The target was the sulfur relay protein TusB/DsrH from Pseudoalteromonas.

Target sequence: MSITVHIFSKPLRYYSNNFNLALIGERDKILLQQDACYDQARFAATFNKNLYMLETCSIARGISPANLVTLIDDLSWVDLLVASDKSITW

Starting nanobody (VHH), numbered sequentially along the chain: QVQLQESGGGLVQAGGSLRLSCAASGSTSGFLSLTWYRQAPGKQREWVATMTGRGRTHYASSVEGRFTLSRDNAKNTVYLQMNSLKPEDTAVYYCNLNTPFDSYWGQGTQVTVSS

Folding the sequences together gives this model.
């Protein structure tokens, strides 16, 4: 079974007209970077598991990980991508 | 399959110290992060501290300066040293290990700080 990593850089509302939740499989992973990190609570409420936030984005914005969001460093980000079958940047 | 065992909780007076341990047994496929959370009765689970795969540490503002993460790779264990404990630190503390493939949780260890 294929596992896709989905990369978001903007608040969830930015994608509302072009986004189909059916494209995100149960075992897929959600990676938040840049301004998507400000909206982590909404992403967590929508997807509720497998959510990650990049450490450098957290530091640069002065935000802490929300419940259900895992903080990872940049090398771990690469390890996640390598362990997956493909990635989609939205 | 990895299992996590928290230990080191207990009853302590305000101003005291405890060291929590999160020991991983079994085979791991990597290490993205290890995170401590806590949950007090009637409250939502709260992020406490994270050690990333490269060993960098991050702390919630409520515990920064009082709590310290460390790691013993030979024992496959991450420690949370808790100093200057306050009654508001009373909670069940959970460790969470994330790997590239799976997320693992311990059963929790109770910390009670009396005034």

All structures and binding outcomes described here were predicted computationally, and none was measured.

When Ser33Ala was made in CDR1 of the binder, predicted binding improved. Serine and alanine both only grazed target Thr70, Leu71 and Ile72, so the local contacts did not explain the gain. Elsewhere, binder Asn98 acquired a hydrogen bond to target Tyr52, and the backbone hydrogen bond to target Lys29 passed from binder Pro100 to Phe101, suggesting a subtle resettling of CDR3. This design became the parent, the best so far, on which further changes were made.

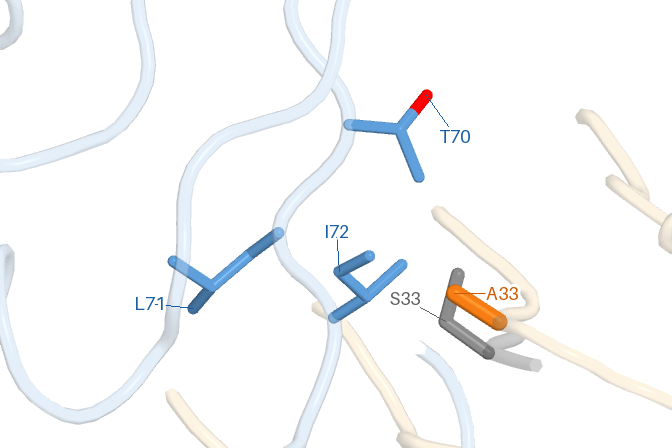
Ser33Ala beside target Thr70, Leu71 and Ile72, with the old side chain in gray, the new one in orange and target residues in blue. In every panel, a dashed line is a polar contact in that particular model; some don't hold up in repeat predictions, and the text doesn't count them.

According to the model, Thr99Leu in CDR3 likely diminished binding, and it was not kept. Either side chain only brushed target Tyr52, but the backbone hydrogen bonds from binder Leu32 to target Ser76 and from binder Phe101 to target Lys29 disappeared. The cost may therefore have arisen indirectly, through loop shape.

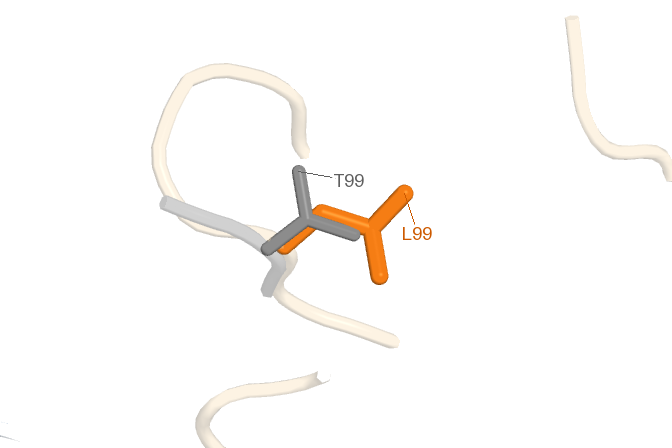
The Thr99Leu change, with no target residue near enough to be drawn.

Predicted affinity following Leu32Thr/Arg56Phe/Asn98His/Pro100Ala fell far below that of the parent. In the parent, Leu32 lay against target Tyr52 and Ser76, Arg56 in CDR2 formed a salt bridge with target Glu55, Asn98 hydrogen-bonded to target Tyr52 and Thr70, and Pro100 made only marginal contact. The variant could not be placed reliably on the target, and no single change could be blamed.

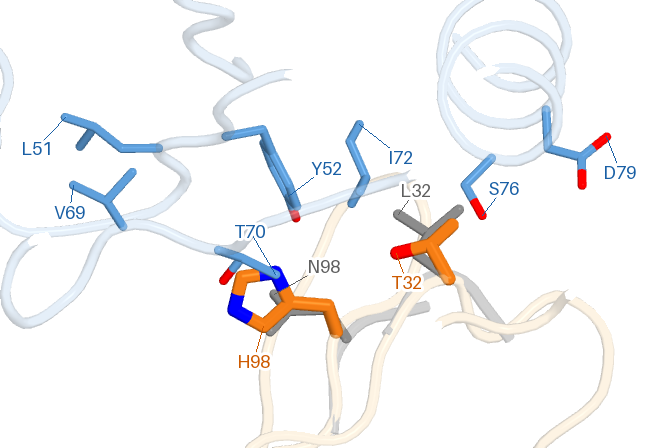
Asn98His and Leu32Thr laid onto the parent's pose, near target residues including Tyr52, Thr70, Ile72 and Ser76.

Against the parent, Phe31His/Thr52Asp/Asn98Leu/Asp102Trp was predicted to give a much poorer binder, and no dependable complex emerged. Binder Phe31 and Asp102 had been peripheral, whereas Thr52 in CDR2 had hydrogen-bonded to target Asp73. An aspartate there might repel that carboxylate, and leucine could not reproduce the side-chain hydrogen bonding of binder Asn98, although neither effect was isolated.

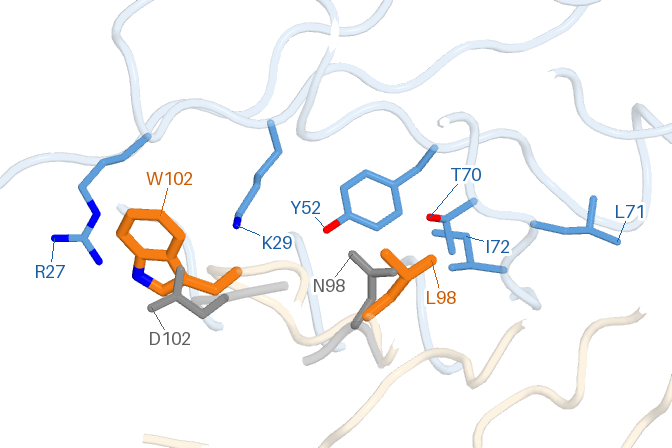
Asn98Leu and Asp102Trp superimposed on the parent's pose, with target Arg27, Lys29, Tyr52 and Thr70 among the residues drawn.

With Pro100Val in CDR3, modelled binding became stronger. Proline had only skimmed the target, whereas valine packed against Asp79 and Ala83 on a target helix. The branched, nonpolar side chain probably fitted this surface well enough to outweigh the loss of binder Phe101's backbone hydrogen bond to target Lys29 and its packing with target Ala83. The change was carried forward.

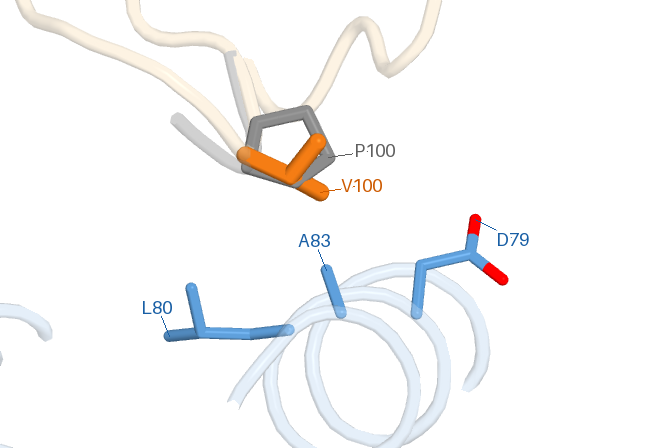
Pro100Val alongside target Asp79, Leu80 and Ala83.

The model indicated that Leu32Phe in CDR1 likely weakened binding greatly. Phenylalanine retained leucine's packing with target Tyr52, Ser76 and Leu80 and also reached Ile72, but the backbone hydrogen bond to Ser76 was lost. Binder Asn98 no longer packed against target Tyr52, nor Val100 against target Asp79 and Ala83. The larger ring may have crowded CDR3 away from the surface.

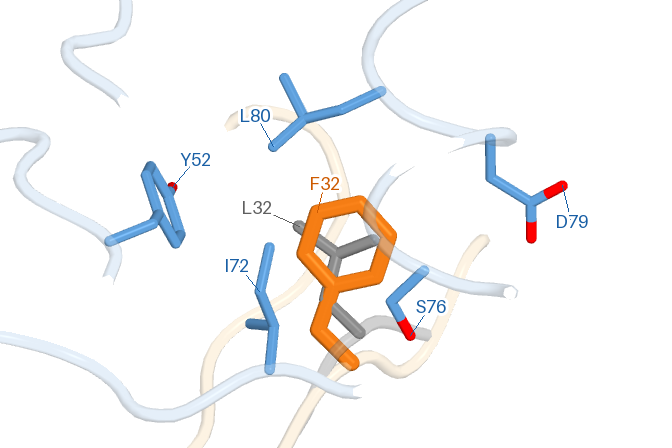
Leu32Phe among target Tyr52, Ile72, Ser76, Asp79 and Leu80.

Computed affinity after Asp102Ser in CDR3 stayed near the parent's level, and the change was not adopted. Aspartate had made only glancing contact with target Lys29 and serine made no lasting contact, while binder Val100 gained a backbone hydrogen bond to that lysine. The opposite charges had apparently contributed little.

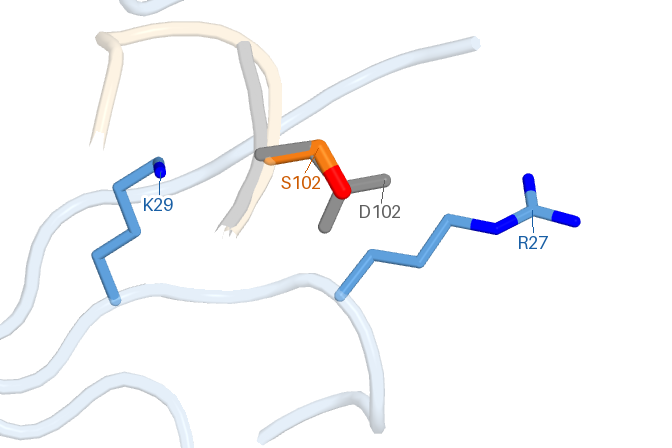
Asp102Ser near target Arg27 and Lys29.

Relative to the parent, Phe101Trp in CDR3 was predicted to leave binding essentially unchanged. Both rings sat at the margin of the interface, scarcely meeting target Arg27 and Lys29, so the extra aromatic surface presumably found little to cover. Phenylalanine was retained.

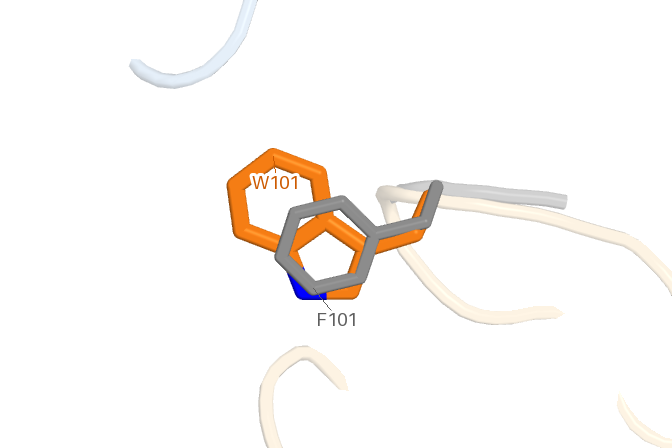
The Phe101Trp change, with no target residue within drawing range.

In the case of Thr50Ser in CDR2, predicted binding stayed about where it was. Serine rested against target Leu71 as threonine had, which suggested that the methyl group was dispensable for this contact. The parent was not replaced.

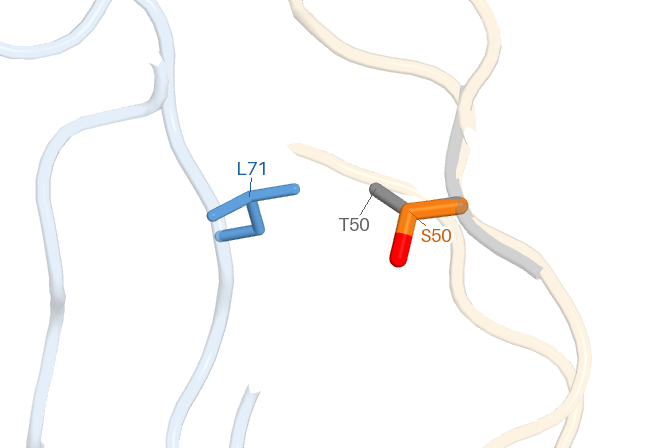
Thr50Ser next to target Leu71.

By the model's estimate, Ser29Arg/Arg54Ile/Arg56Asn/Asn98His likely enhanced binding, and this design became the parent. Binder position 29 in CDR1 had no persistent target contact before or after. In CDR2, Ile54 gave up arginine's salt bridge with target Asp74 but preserved the backbone hydrogen bond to Asp73 and the packing with Asp73 and Leu75. Binder Asn56 replaced a salt bridge to target Glu55 with a hydrogen bond and packing, while His98, like asparagine a hydrogen-bond donor and acceptor, still engaged target Tyr52 and Thr70. Those salt bridges thus appeared unnecessary, but the gain could not be assigned to any one change.

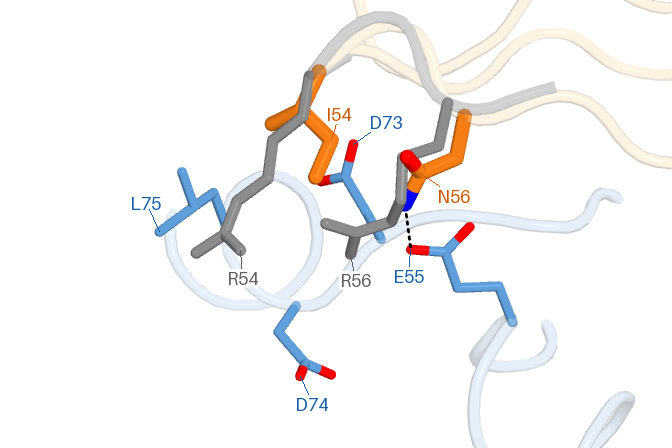
Arg54Ile and Arg56Asn with target Glu55, Asp73, Asp74 and Leu75.

Expected affinity following Gly53Phe in CDR2 dropped sharply from that of the new parent. Glycine's backbone had hydrogen-bonded to target Asp73, whereas phenylalanine found no stable contact. The binder shifted on the target, and its Thr50 lost its packing with target Leu71. The loop probably depended on glycine's small size or backbone freedom.

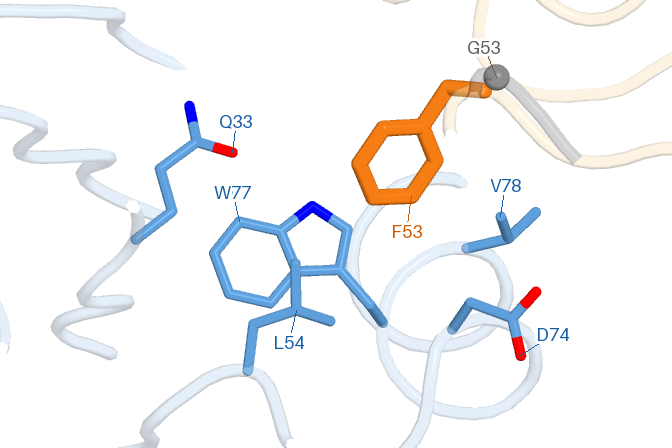
Gly53Phe, with the parent laid onto the new pose, near target Gln33, Leu54, Asp74, Trp77 and Val78.

Compared with the parent, Asn56His in CDR2 was predicted to yield a roughly equivalent binder. Histidine reproduced both the hydrogen bond and the packing with target Glu55, consistent with a position open to several hydrogen-bond donors. Asparagine stayed in place.

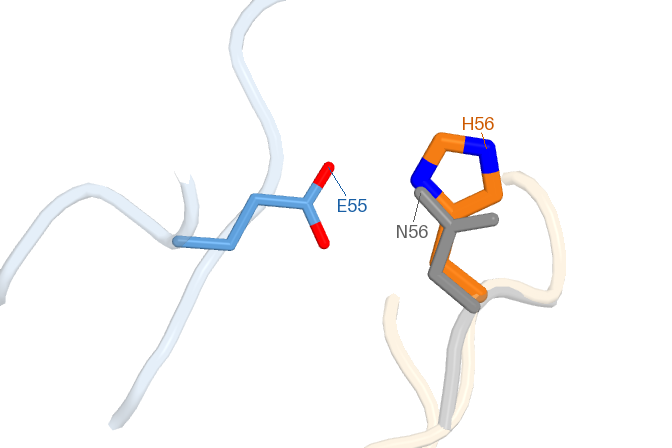
Asn56His beside target Glu55.

When Leu32Ser/Thr52Asn/Phe101Leu/Asp102Phe was introduced, modelled binding became far worse, and the binder's placement was too uncertain to assign contacts. In the parent, Phe101 and Asp102 had hardly reached target Lys29, whereas Leu32 packed with target Tyr52, Ser76 and Leu80, and Thr52 engaged target Ile72 and Asp73. The changes at binder positions 32 and 52 were therefore the likelier causes, though this design could not separate them.

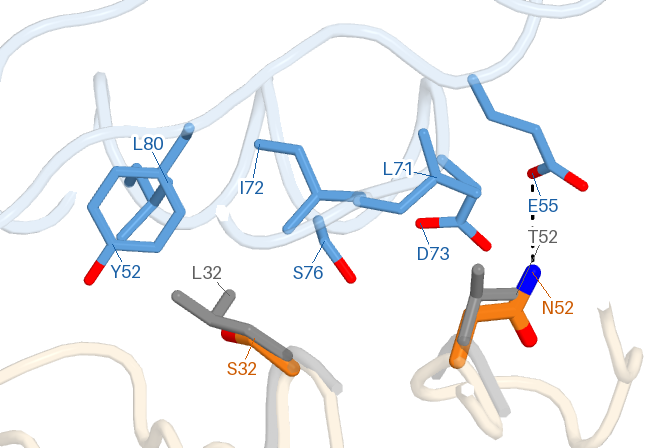
Thr52Asn and Leu32Ser with target residues including Tyr52, Ile72, Asp73, Ser76 and Leu80.

The model suggested that Thr52Ile in CDR2 likely reduced binding severely. Isoleucine packed more widely, adding target Glu55 and Leu71 to Ile72 and Asp73, but lacked the hydroxyl to hydrogen-bond with Asp73. Binder Gly53 also lost its backbone bond to that aspartate, and binder Thr50 and Asn56 lost their packing with target Leu71 and Glu55, respectively. Added nonpolar contact apparently could not replace a closely fitted polar one.

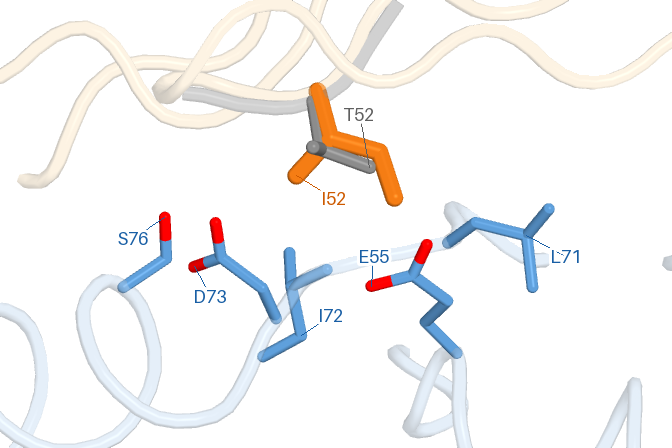
Thr52Ile amid target Glu55, Leu71, Ile72, Asp73 and Ser76.

Predicted affinity after His58Tyr in CDR2, with the parent as reference, decreased steeply. Tyrosine still lay against target Glu55 and Leu71 but lost histidine's hydrogen bond to Glu55 and its packing with Ile59. The backbone bonds from binder Gly53 and Ile54 to target Asp73 also vanished, as did the bond from binder Asn56 to target Glu55, as though the longer side chain had displaced the loop.

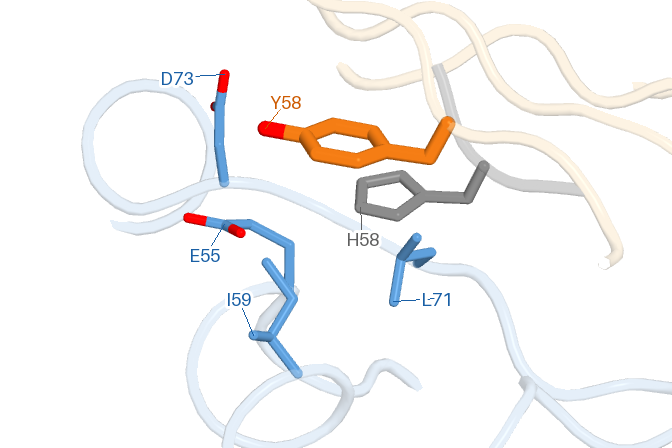
His58Tyr with target Glu55, Ile59, Leu71 and Asp73.

Set against the parent, Val100Ile in CDR3 was expected to leave binding much the same. Both branched side chains covered target Asp79, Leu80 and Ala83, so valine seemed already large enough for this helical patch, and it was kept.

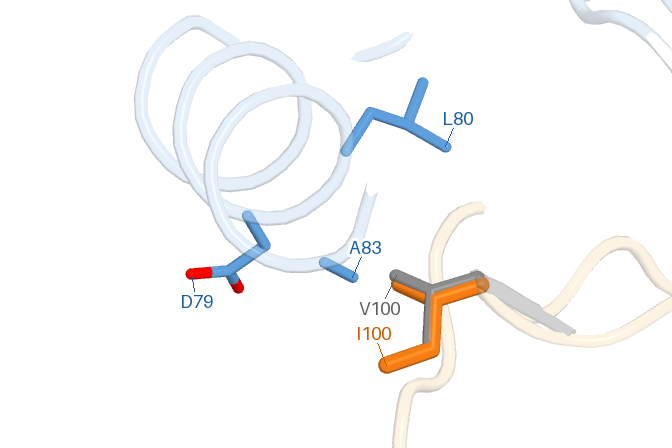
Val100Ile facing target Asp79, Leu80 and Ala83.

As for His58Arg in CDR2, computed binding deteriorated greatly, with no trustworthy arrangement of the complex. Although arginine could in principle pair with target Glu55, histidine had combined a hydrogen bond to that residue with packing against target Ile59 and Leu71. Taken with the tyrosine result, this pointed to a need for histidine's compact shape.

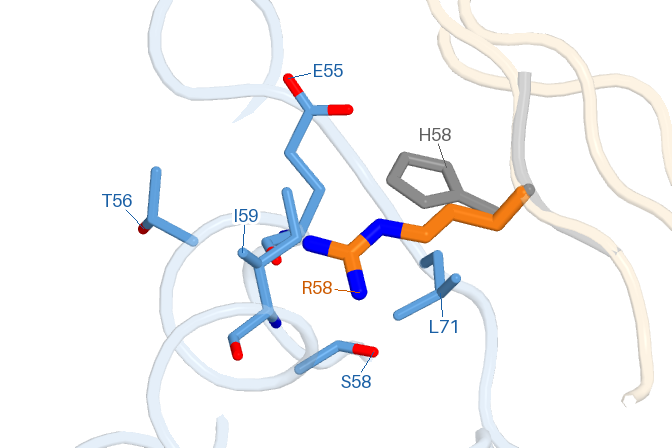
His58Arg overlaid on the parent's pose, near target Glu55, Thr56, Ser58, Ile59 and Leu71.

Judging from the model, Ile54Ser in CDR2 likely had little effect on binding, and it was not carried forward. Serine exchanged the packing with target Asp73 and Leu75 for a further hydrogen bond to Asp73. The backbone bond to that aspartate persisted with arginine, isoleucine and serine alike, and probably mattered more than the side chain.

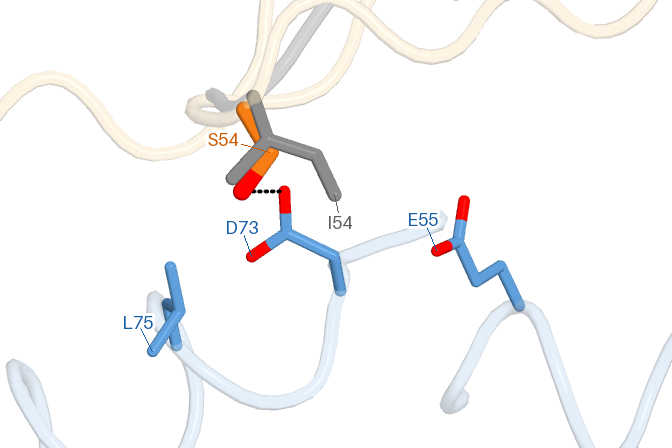
Ile54Ser near target Glu55, Asp73 and Leu75.

Modelled affinity following Thr52Lys in CDR2 was far lower than the parent's, and no reliable binding mode was found. Threonine had packed with target Ile72 and Asp73 while hydrogen-bonding to the latter. Lysine offered a complementary charge but was presumably too long for a site fitted to threonine.

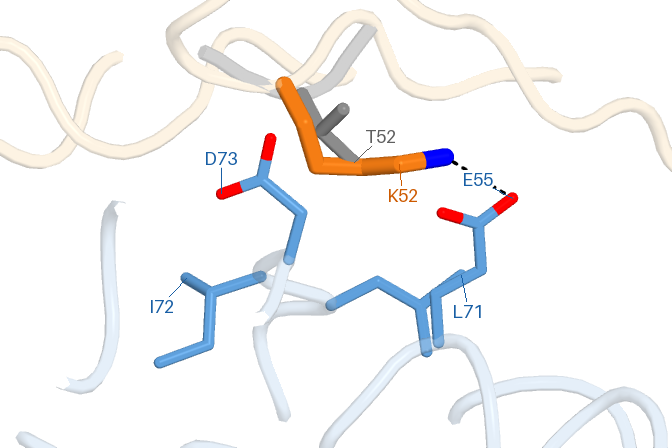
Thr52Lys with target Glu55, Leu71, Ile72 and Asp73.

The best design overall carried Ser29Arg/Ser33Ala/Arg54Ile/Arg56Asn/Asn98His/Pro100Val. It was predicted to bind far better than the starting nanobody, with a confidently modelled interface.

Final sequence: QVQLQESGGGLVQAGGSLRLSCAASGSTRGFLALTWYRQAPGKQREWVATMTGIGNTHYASSVEGRFTLSRDNAKNTVYLQMNSLKPEDTAVYYCNLHTVFDSYWGQGTQVTVSS

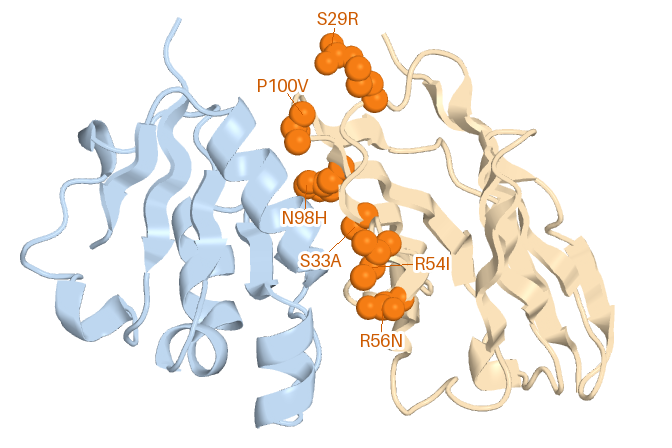
The final complex, with the target in pale blue, the binder in pale orange and the side chains that differ from the start as orange spheres.

The predictions favored a binder whose CDR2 met target Asp73 and Glu55 with compact hydrogen-bonding groups. Binder Thr52 and the backbones of Gly53 and residue 54 held the aspartate, while His58 and a donor at position 56, asparagine or histidine, held the glutamate. Around this polar core they favored moderately sized aliphatic side chains: binder Leu32 against target Tyr52, Ser76 and Leu80, and valine or isoleucine at binder position 100 against target Asp79, Leu80 and Ala83. Alanine was preferred to serine at binder position 33. The interface was completed by polar binder His98 at target Tyr52 and Thr70, a small residue at binder position 50 against target Leu71, and framework Trp47, which was never varied, against target Ser64 and Pro65.

The predictions disfavored phenylalanine at binder positions 32 and 53 and every replacement tried for binder Thr52 or His58, even positively charged ones facing the target's acidic residues. Single changes at binder position 99, where leucine was unfavorable, and at 54, 101 and 102, where they made little difference, offered no gain. On this surface, predicted binding appeared to depend more on close fit and preserved hydrogen bonds than on added bulk or complementary charge.